# Editing a nanobody against a Bacillales post-transcriptional regulator

Our target was a post-transcriptional regulator from Bacillales, or possibly one domain of it: MIEELCISKAKEFRLIGYEYVTGEDIWDCVSEKYKKNGNPALHKVVNDILSLKSTQFMNWMTLSVYKGPPR

The site combined acidic helical residues (Glu3, Glu24, Asp28, Glu32), a hydrophobic patch around Ile2 and Trp27, a loop including Lys35 through Pro40, and a stretch from Trp60 to Pro70.

The binder began as this nanobody: EVQLQASGGGFVQPGGSLRLSCAASGYIYDLFNMGWFRQAPGKEREFVSAIRGSFDGRTYYADSVKGRFTISRDNSKNTVYLQMNSLRAEDTATYYCAPVRRFPNGGFISLDDYWGQGTQVTVSS

Predicted structure:
């Protein structure tokens, strides 16, 4: 279920012009908020994927590329 | 609150083997990219290995451990393993596990500043 939601969100972003986005990219972006909570409510996870805006995702991608691996 | 617990370290002779375990306290970690890092005294922490989340389970290794170490996971136990074979003196370090962020062109960083206690691996003749 979570994987399918991420794949669907990636397709949505590809339709609006972000042509190389994968479901894994979506999950990498969304999941960071759960790094200190191993048991988030499933409906929160679903809502976080569905509510992800393309601008939020692209900002996250830009910061990730810019920061790089730790020095 | 401890979310990830590394264990399985010990003393071993060169050429020996050990298996490390990283037990997670939550279902969401089964979907994370998970990684092993190590730090020897006086050295910086370095990447050892990573395993990708539930999408395809792809594995990654630092060049220094390729062919000797194998990362795997058992999601029924919420546990990631590092099988270490053909151990050498330079593998002596404290080993830590953490969730990681994957970069598009390779590389991994820990998502968390907290590393826990780690598990000590000592390779000595």
């Amino acid at each position: 279920m979570i994987e399918e939601l991420c794949i669907s969100k990636a397709k949505e972003f590809r339709l609006i012009g972000y042509e190389y986005v994968t479901g894994e990219d979506i999950w990498d972006c969304v999941s960071e908020k759960y790094k200190k909570n191993g048991n988030p409510a499933l409906h929160k996870v679903v809502n976080d994927i569905l509510s992800l805006k393309s601008t939020q995702f692209m900002n996250w991608m830009t910061l990730s590329v810019y920061k790089g691996p730790p020095r | 609150e401890v979310q990830l617990q590394a264990s399985g370290g010990g003393f071993v002779q060169p050429g020996g083997s050990l298996r490390l375990s990283c037990a997670a306290s939550g279902y969401i970690y089964d979907l994370f990219n998970m990684g092993w890092f190590r730090q020897a005294p006086g050295k910086e922490r370095e990447f050892v290995s990573a395993i990708r989340g539930s999408f395809d389970g792809r594995t990654y290794y630092a060049d220094s451990v390729k062919g000797r170490f194998t990362i795997s996971r058992d999601n029924s136990k919420n546990t990631v393993y590092l099988q270490m074979n053909s151990l050498r003196a330079e593998d002596t370090a404290t080993y830590y596990c953490a969730p990681v962020r994957r970069f598009p062109n390779g590389g991994f960083i820990s998502l968390d500043d907290y590393w826990g206690q780690g598990t000590q691996v000592t390779v000595s003749s």

Numbering is sequential along each chain, and CDR1 to CDR3 are the nanobody's binding loops. All structures and binding effects were computed, not measured, and could be mistaken. Each step edited the working design, the best binder so far, and only improvements were carried forward.

1. We began with Phe103→Thr and Ile109→Asn in CDR3. Phe103 had rested on target Ser64, Gly68 and Pro69, and Ile109 on Pro70. Predicted affinity fell far below the starting design's. No reliable pose emerged; perhaps polar side chains suited this proline-rich surface poorly.

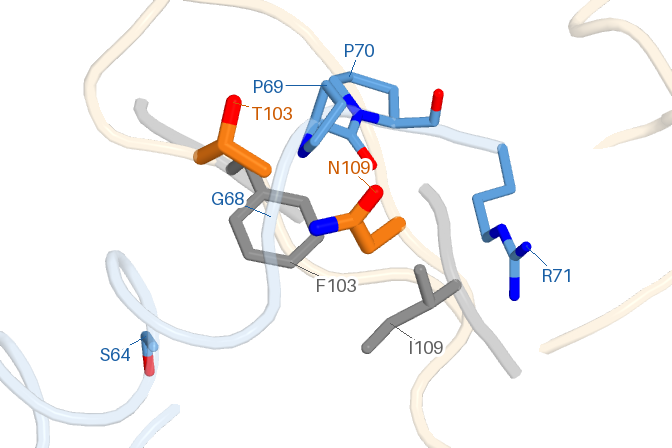
Phe103→Thr and Ile109→Asn beside target Ser64, Pro69 and Pro70, with old side chains gray, new ones orange and target residues blue. These views use one predicted model apiece and draw its polar contacts as dashes; the text goes by what most predictions agree on, which may be fewer bonds.

2. Next came Tyr29→Phe in CDR1 and Ile109→Val. Tyr29 had touched target Gly38 and hydrogen-bonded to Lys35's backbone, while Ile109 met Pro70. This binder was predicted to hold more loosely. Its placement was uncertain, though the missing hydroxyl may have mattered.

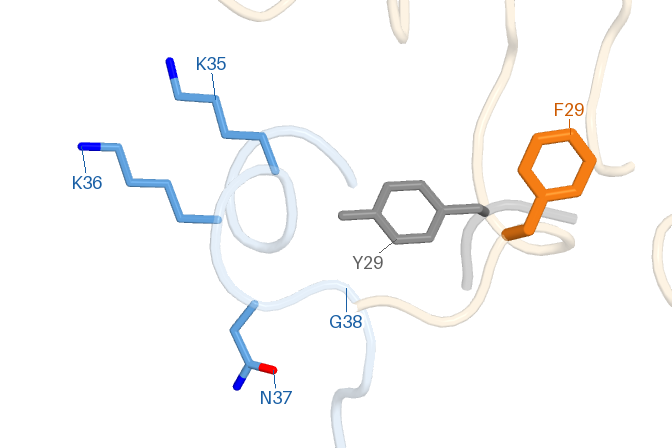
Tyr29→Phe beside target Lys35 through Gly38.

3. Tyr29→Ser revisited that loop contact, alongside Ser54→Asn in CDR2, where serine had hydrogen-bonded to target Glu3. The edits severely compromised predicted affinity. Without a dependable pose, neither could be singled out.

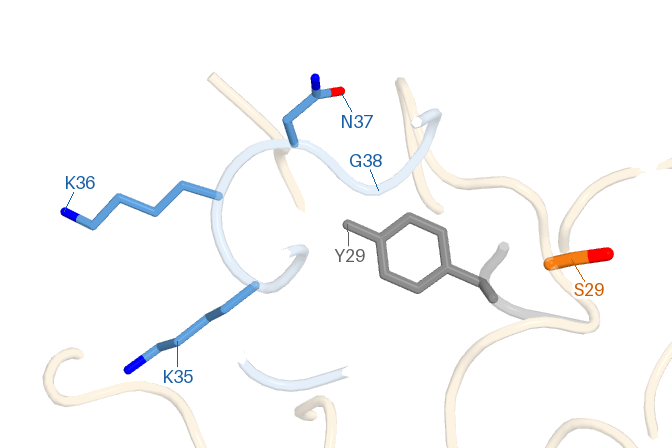
Tyr29→Ser beside target Lys35 through Gly38.

4. Tyr29→Arg came with Phe55→Tyr, whose original ring lay against target Glu3, Ile7, Gly23, Glu24 and Trp27. Compared with the working design, the pair was predicted to reduce affinity greatly. No clear pose formed. Possibly the added hydroxyl fitted badly, or Tyr29's hydrogen bond was missed.

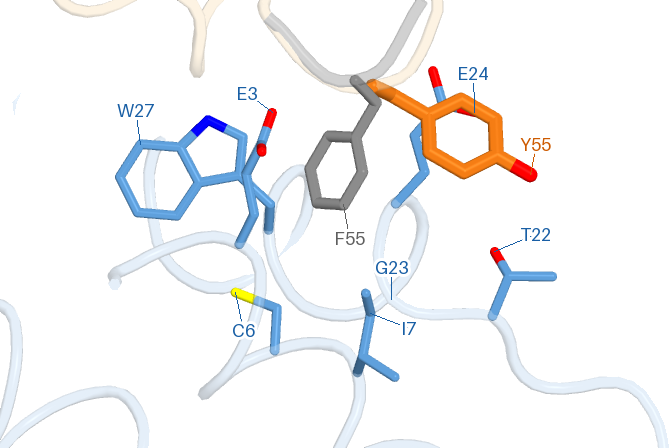
Phe55→Tyr, laid onto the earlier pose, among target Glu3, Ile7, Glu24 and Trp27.

5. Phe32→Arg and Phe103→Leu replaced rings lying, respectively, on target Trp27, Ser31, Tyr34 and Lys35, and around target Pro69. Our model estimated that binding diminished sharply. It gave no trustworthy pose, but a charge may have been unwelcome on that aromatic patch.

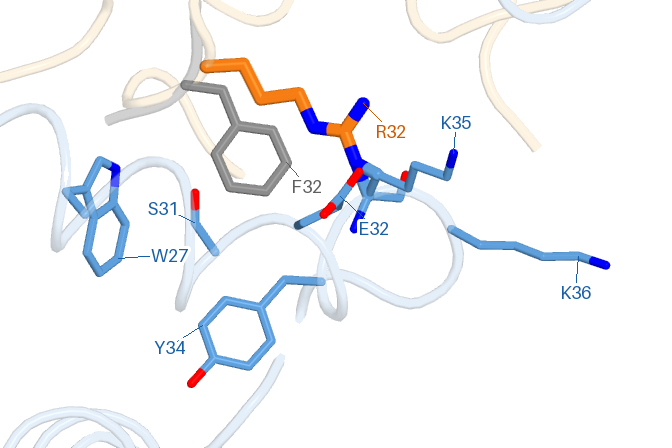
Phe32→Arg near target Trp27, Ser31, Tyr34 and Lys35.

6. This step made Leu31→Trp and Ser54→Phe. Leu31 had touched target Ile2 and Trp27, and Ser54 had bonded to Glu3. Predicted affinity improved, and both edits stayed. Trp31 additionally reached target Val45, while Phe54 covered Ile2, Glu3 and Trp27. The pose shifted: binder Tyr27 lost its hydrogen bonds, but binder Arg52 and Arg58 gained salt bridges to target Asp28 and Glu24, respectively. Together, the larger rings probably buried more hydrophobic surface.

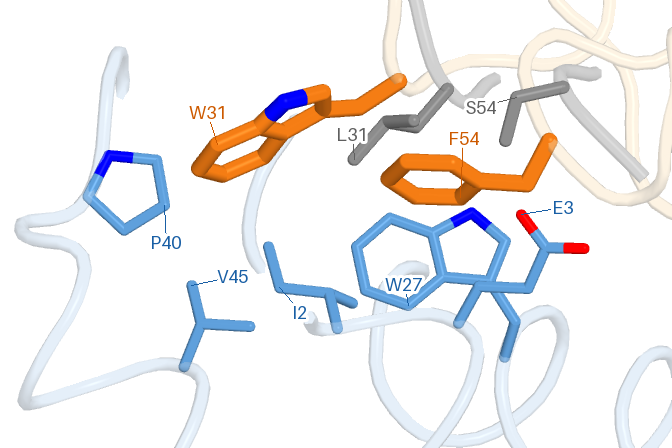
Leu31→Trp and Ser54→Phe near target Ile2, Glu3, Trp27 and Val45.

7. Then came Phe32→Ser and Phe55→Asn. Phe32 now leaned only on target Tyr34, while Phe55 retained its broad contacts. This variant was predicted to bind about like the working design and was not kept. The pose moved, Ser32 hydrogen-bonded to target Trp27, and Asn55 retained only a backbone bond to Glu3. New hydrogen bonds here and elsewhere may have offset the lost packing.

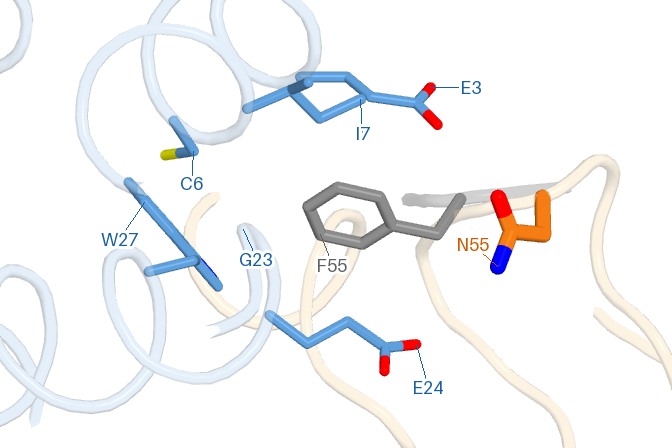
Phe55→Asn among target Glu3, Ile7, Glu24 and Trp27.

8. Phe54→Lys and Phe55→Tyr changed the neighboring rings over target Glu3 and Trp27. The edits badly compromised computed affinity, leaving no credible pose. Although lysine could complement the glutamate, hydrophobic cover may have mattered more.

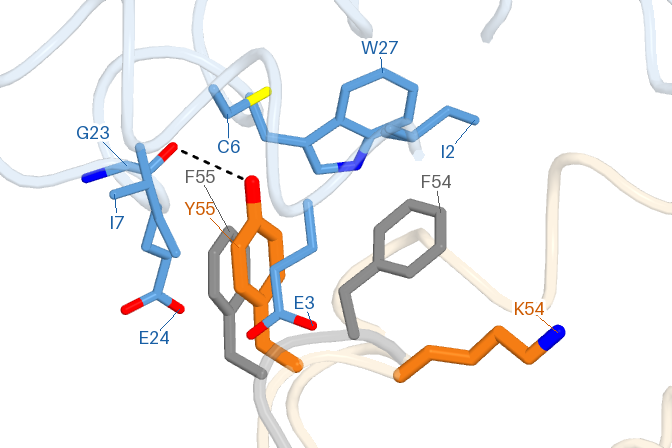
Phe54→Lys and Phe55→Tyr near target Ile2, Glu3, Ile7 and Trp27.

9. Ile28→Thr was paired with Asp112→Phe. Ile28 had touched target Asn39 and Pro40, and Asp112 had a salt bridge to Lys35. Against the working design, the pair was predicted to enhance affinity, and it was kept. Thr28 hydrogen-bonded to target Gly38 and Asn39 through backbone and side chain, while Phe112 lay along Lys35. Plausibly, the hydroxyl suited the loop's polar groups and the ring suited lysine's hydrocarbon stem.

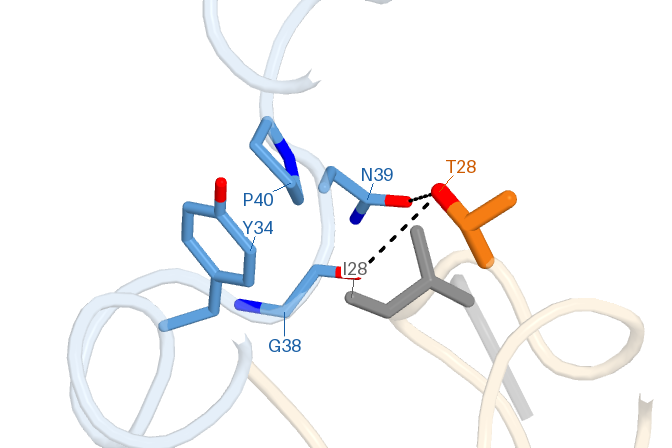
Ile28→Thr beside target Gly38, Asn39 and Pro40.

10. Gly107→Arg and Ser110→Pro changed a glycine that grazed target Pro69 and a serine with no lasting contact. Our model estimated that binding strengthened, so both went forward. Arg107 settled against target Pro69, and binder Phe112 reached target Gly38. Pro110 had no steady partner but may have stiffened CDR3.

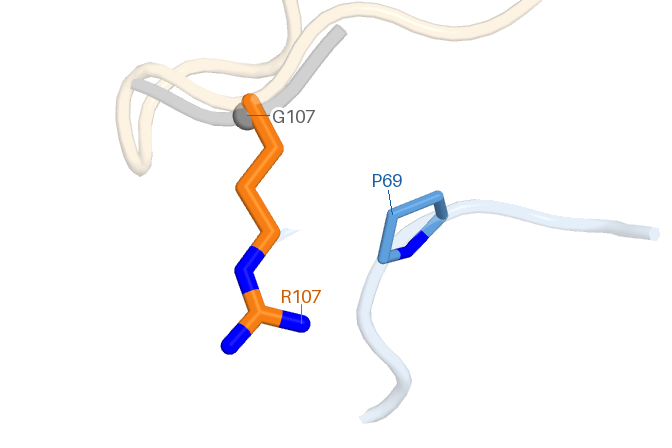
Gly107→Arg beside target Pro69.

11. Tyr27→Val and Phe112→Val replaced rings that both touched target Gly38, with Phe112 also on Lys35. Predicted affinity declined steeply. Val27 still met target Gly38, while Val112 met only Lys35. Smaller side chains probably covered less surface, though the contacts hardly explained so large a loss.

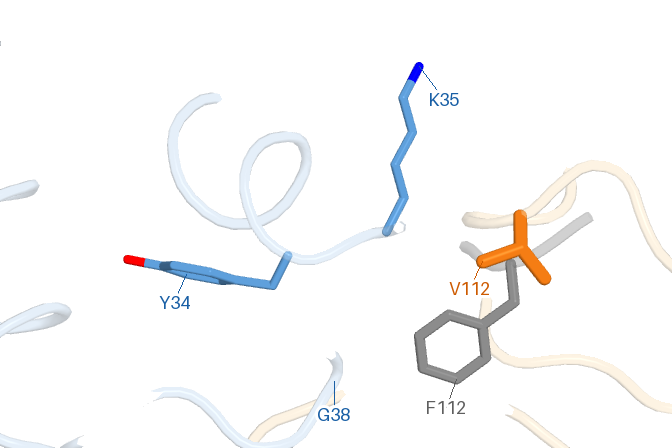
Phe112→Val near target Tyr34, Lys35 and Gly38.

12. Next were Phe32→Ser and Phe112→Leu. Phe32 by now touched target Trp27, Ser31 and Tyr34, and Phe112 still spanned Lys35 and Gly38. This binder was predicted to hold far more loosely, with no settled pose. Serine had been tolerated in step 7, so either Phe32 had become more important or the accompanying edit made the difference.

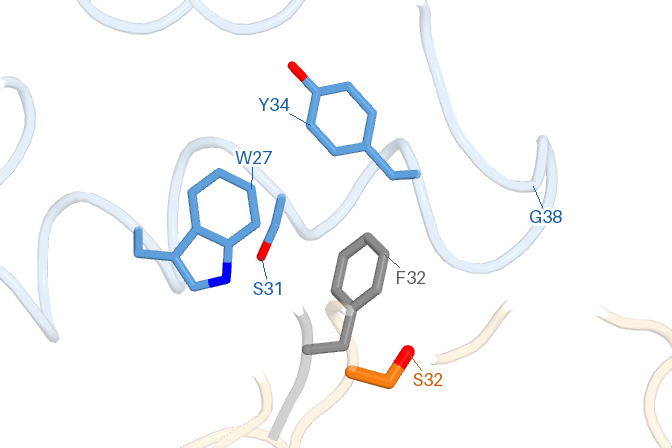
Phe32→Ser near target Trp27, Ser31 and Tyr34.

13. Phe32→Leu altered the same ring, while Arg102→Gln changed a residue that only brushed target Asp28 and Trp60. The edits heavily compromised predicted affinity. Gln102 remained peripheral, Leu32 lost steady contact, and binder Gly26 and Thr28 lost hydrogen bonds to the target loop. The ring may have been holding CDR1 in place.

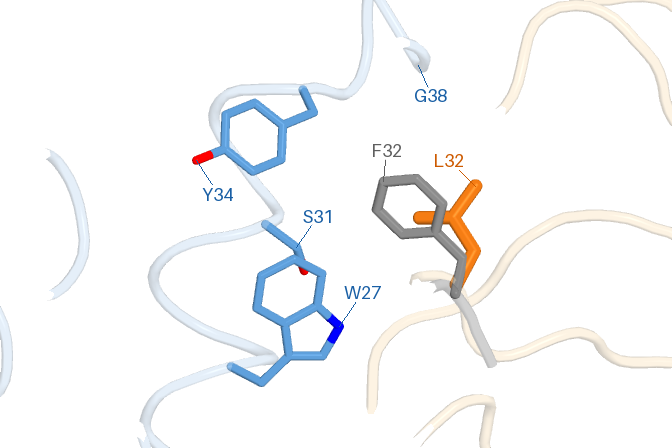
Phe32→Leu near target Trp27, Ser31 and Tyr34.

14. Thr28→Ser and Asn33→Ser changed hydrogen-bonding partners of the target loop and target Asp28, respectively. They were predicted to roughly preserve affinity, and the working design stood. Ser28 made the same bonds as threonine, suggesting that the methyl group was dispensable. Ser33 let go of target Asp28, perhaps offset by new bonds from binder Arg52 and Arg102.

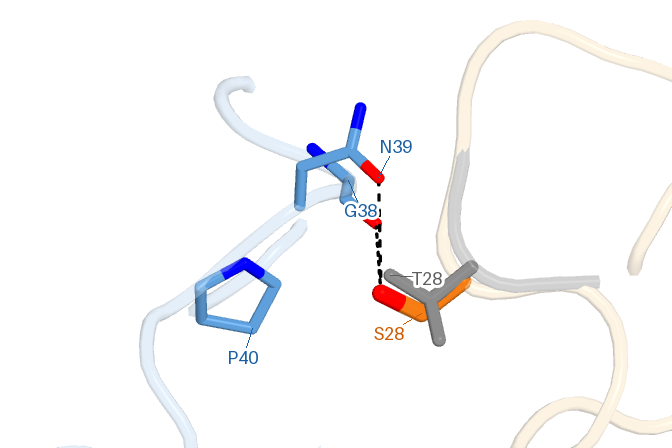
Thr28→Ser beside target Gly38, Asn39 and Pro40.

15. Arg52→Lys and Arg102→Lys followed. Arg52 had touched target Glu24 and paired with Asp28, while Arg102 sat at the margin. Our model estimated that binding diminished. Yet Lys52 formed salt bridges to both acids and Lys102 stayed marginal, so the contacts left the loss unexplained.

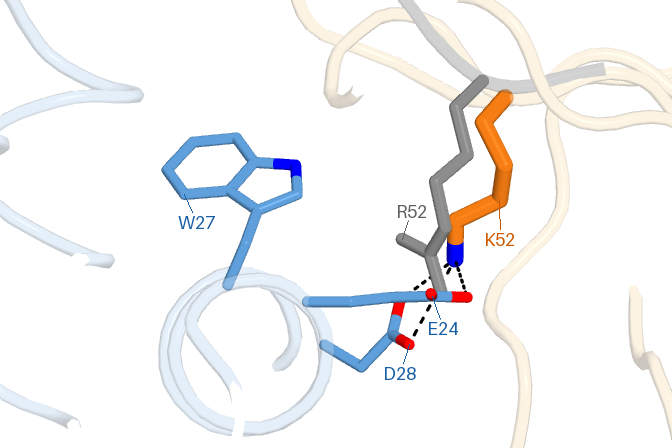
Arg52→Lys near target Glu24, Trp27 and Asp28.

16. Phe32→Leu returned to the aromatic patch, now with Arg101→Gly. Arg101 had lain on target Ser31 and Glu32 and bonded to Asp28's backbone. Predicted affinity dropped far below the working design's. Gly101 made no stable contact, Leu32 merely skimmed target Gly38, and binder Thr28 again lost hydrogen bonds. Lost packing at both positions probably contributed.

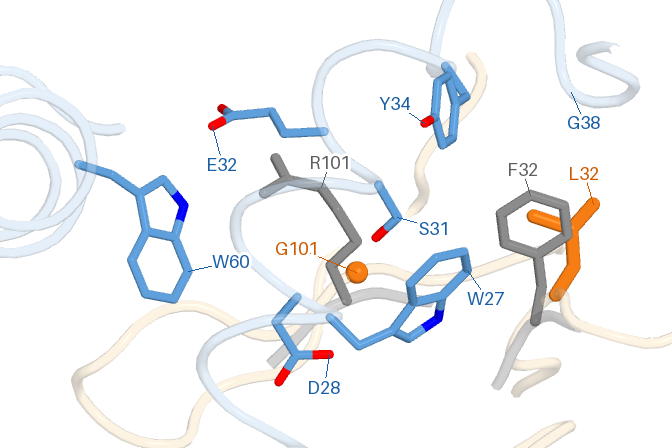
Phe32→Leu and Arg101→Gly near target Trp27, Asp28, Ser31, Glu32 and Tyr34.

17. Phe32→Tyr and Phe54→Leu changed two rings that touched target Trp27. This variant was predicted to bind less tightly. Tyr32 traded contact with target Ser31 for packing and a hydrogen bond at Gly38, while Leu54 kept phenylalanine's partners. The contacts offered no clear cause, though leucine may have covered the patch less fully.

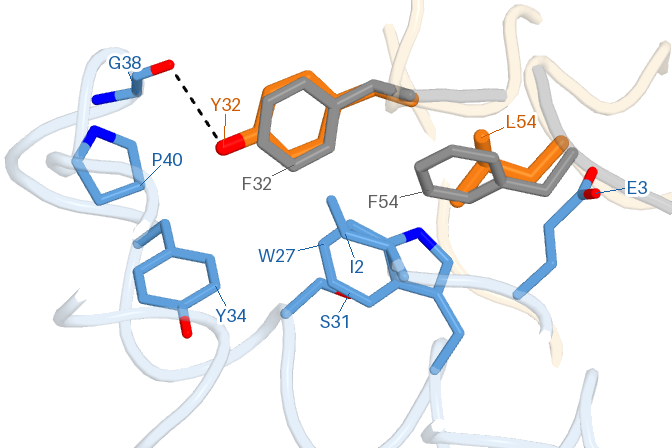
Phe32→Tyr and Phe54→Leu near target Ile2, Glu3, Trp27, Tyr34 and Gly38.

18. Gly53→Ala came with Phe103→Leu. Gly53 had no regular partner, whereas Phe103 lay across target Trp60, Ser64, Pro69 and Pro70. The edits boosted predicted affinity and were kept. Ala53 still lacked a partner, Leu103 only grazed target Ser64, and binder Arg107 left Pro69, although binder Arg102 gained a backbone hydrogen bond to target Asp28. These contacts explained little; alanine may have steadied CDR2.

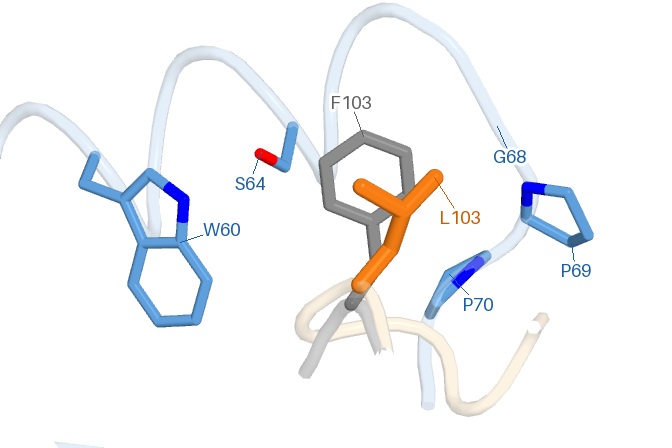
Phe103→Leu near target Trp60, Ser64, Pro69 and Pro70.

19. Arg52→Leu and Phe54→Leu replaced the charged partner of target Asp28 and the ring over target Ile2, Glu3 and Trp27. Compared with the working design, they were predicted to reduce affinity greatly. Leu52 scarcely reached target Glu24, Leu54 retained only Trp27, and binder Thr28 lost its bonds to target Gly38. Losing charge and packing together probably loosened the wider interface.

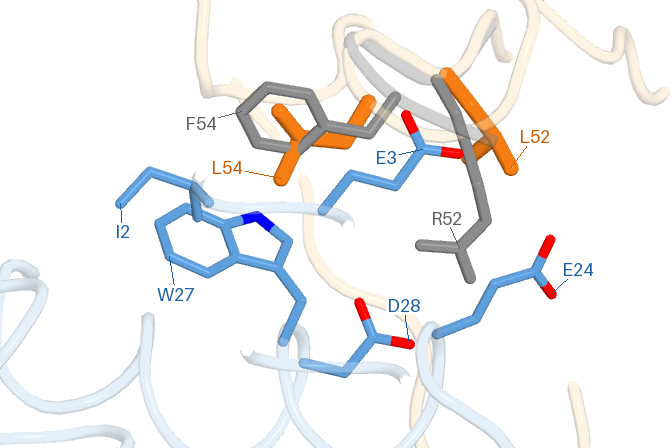
Arg52→Leu and Phe54→Leu near target Ile2, Glu3, Glu24, Trp27 and Asp28.

The best design came from step 18, with a confidently modelled interface and far better predicted binding than the start. It carried Ile28→Thr, Leu31→Trp, Gly53→Ala, Ser54→Phe, Phe103→Leu, Gly107→Arg, Ser110→Pro and Asp112→Phe.

Its sequence was: EVQLQASGGGFVQPGGSLRLSCAASGYTYDWFNMGWFRQAPGKEREFVSAIRAFFDGRTYYADSVKGRFTISRDNSKNTVYLQMNSLRAEDTATYYCAPVRRLPNGRFIPLFDYWGQGTQVTVSS

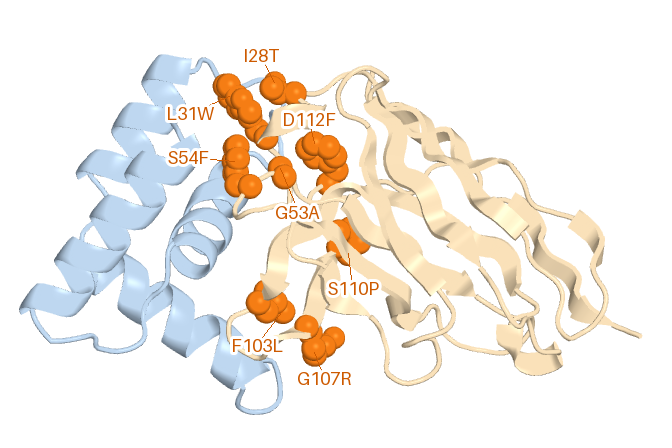
The final complex, with the target pale blue, the binder pale orange and side chains differing from the start as orange spheres.

So what did this target want? Because edits came in pairs, individual preferences remain inferences. The predictions favored large aromatics at binder positions 31 and 54 around target Ile2 and Trp27, flanked by the binder's Phe32 and Phe55. Along the target's Lys35 to Asn39 loop, they favored a small hydroxyl side chain at binder position 28 and rings at 27 and 112. The binder's arginines at 52, 58 and 101 answered the acidic helix, while its position 103 did not need a ring.

The predictions argued against shrinking the binder's rings at 54 and 112, replacing its Tyr29, Arg52 or Arg101, or putting tyrosine at 55. Losing Phe32 and Phe55 was tolerated once, in a shifted pose, but every later variant lacking Phe32 was predicted to bind worse.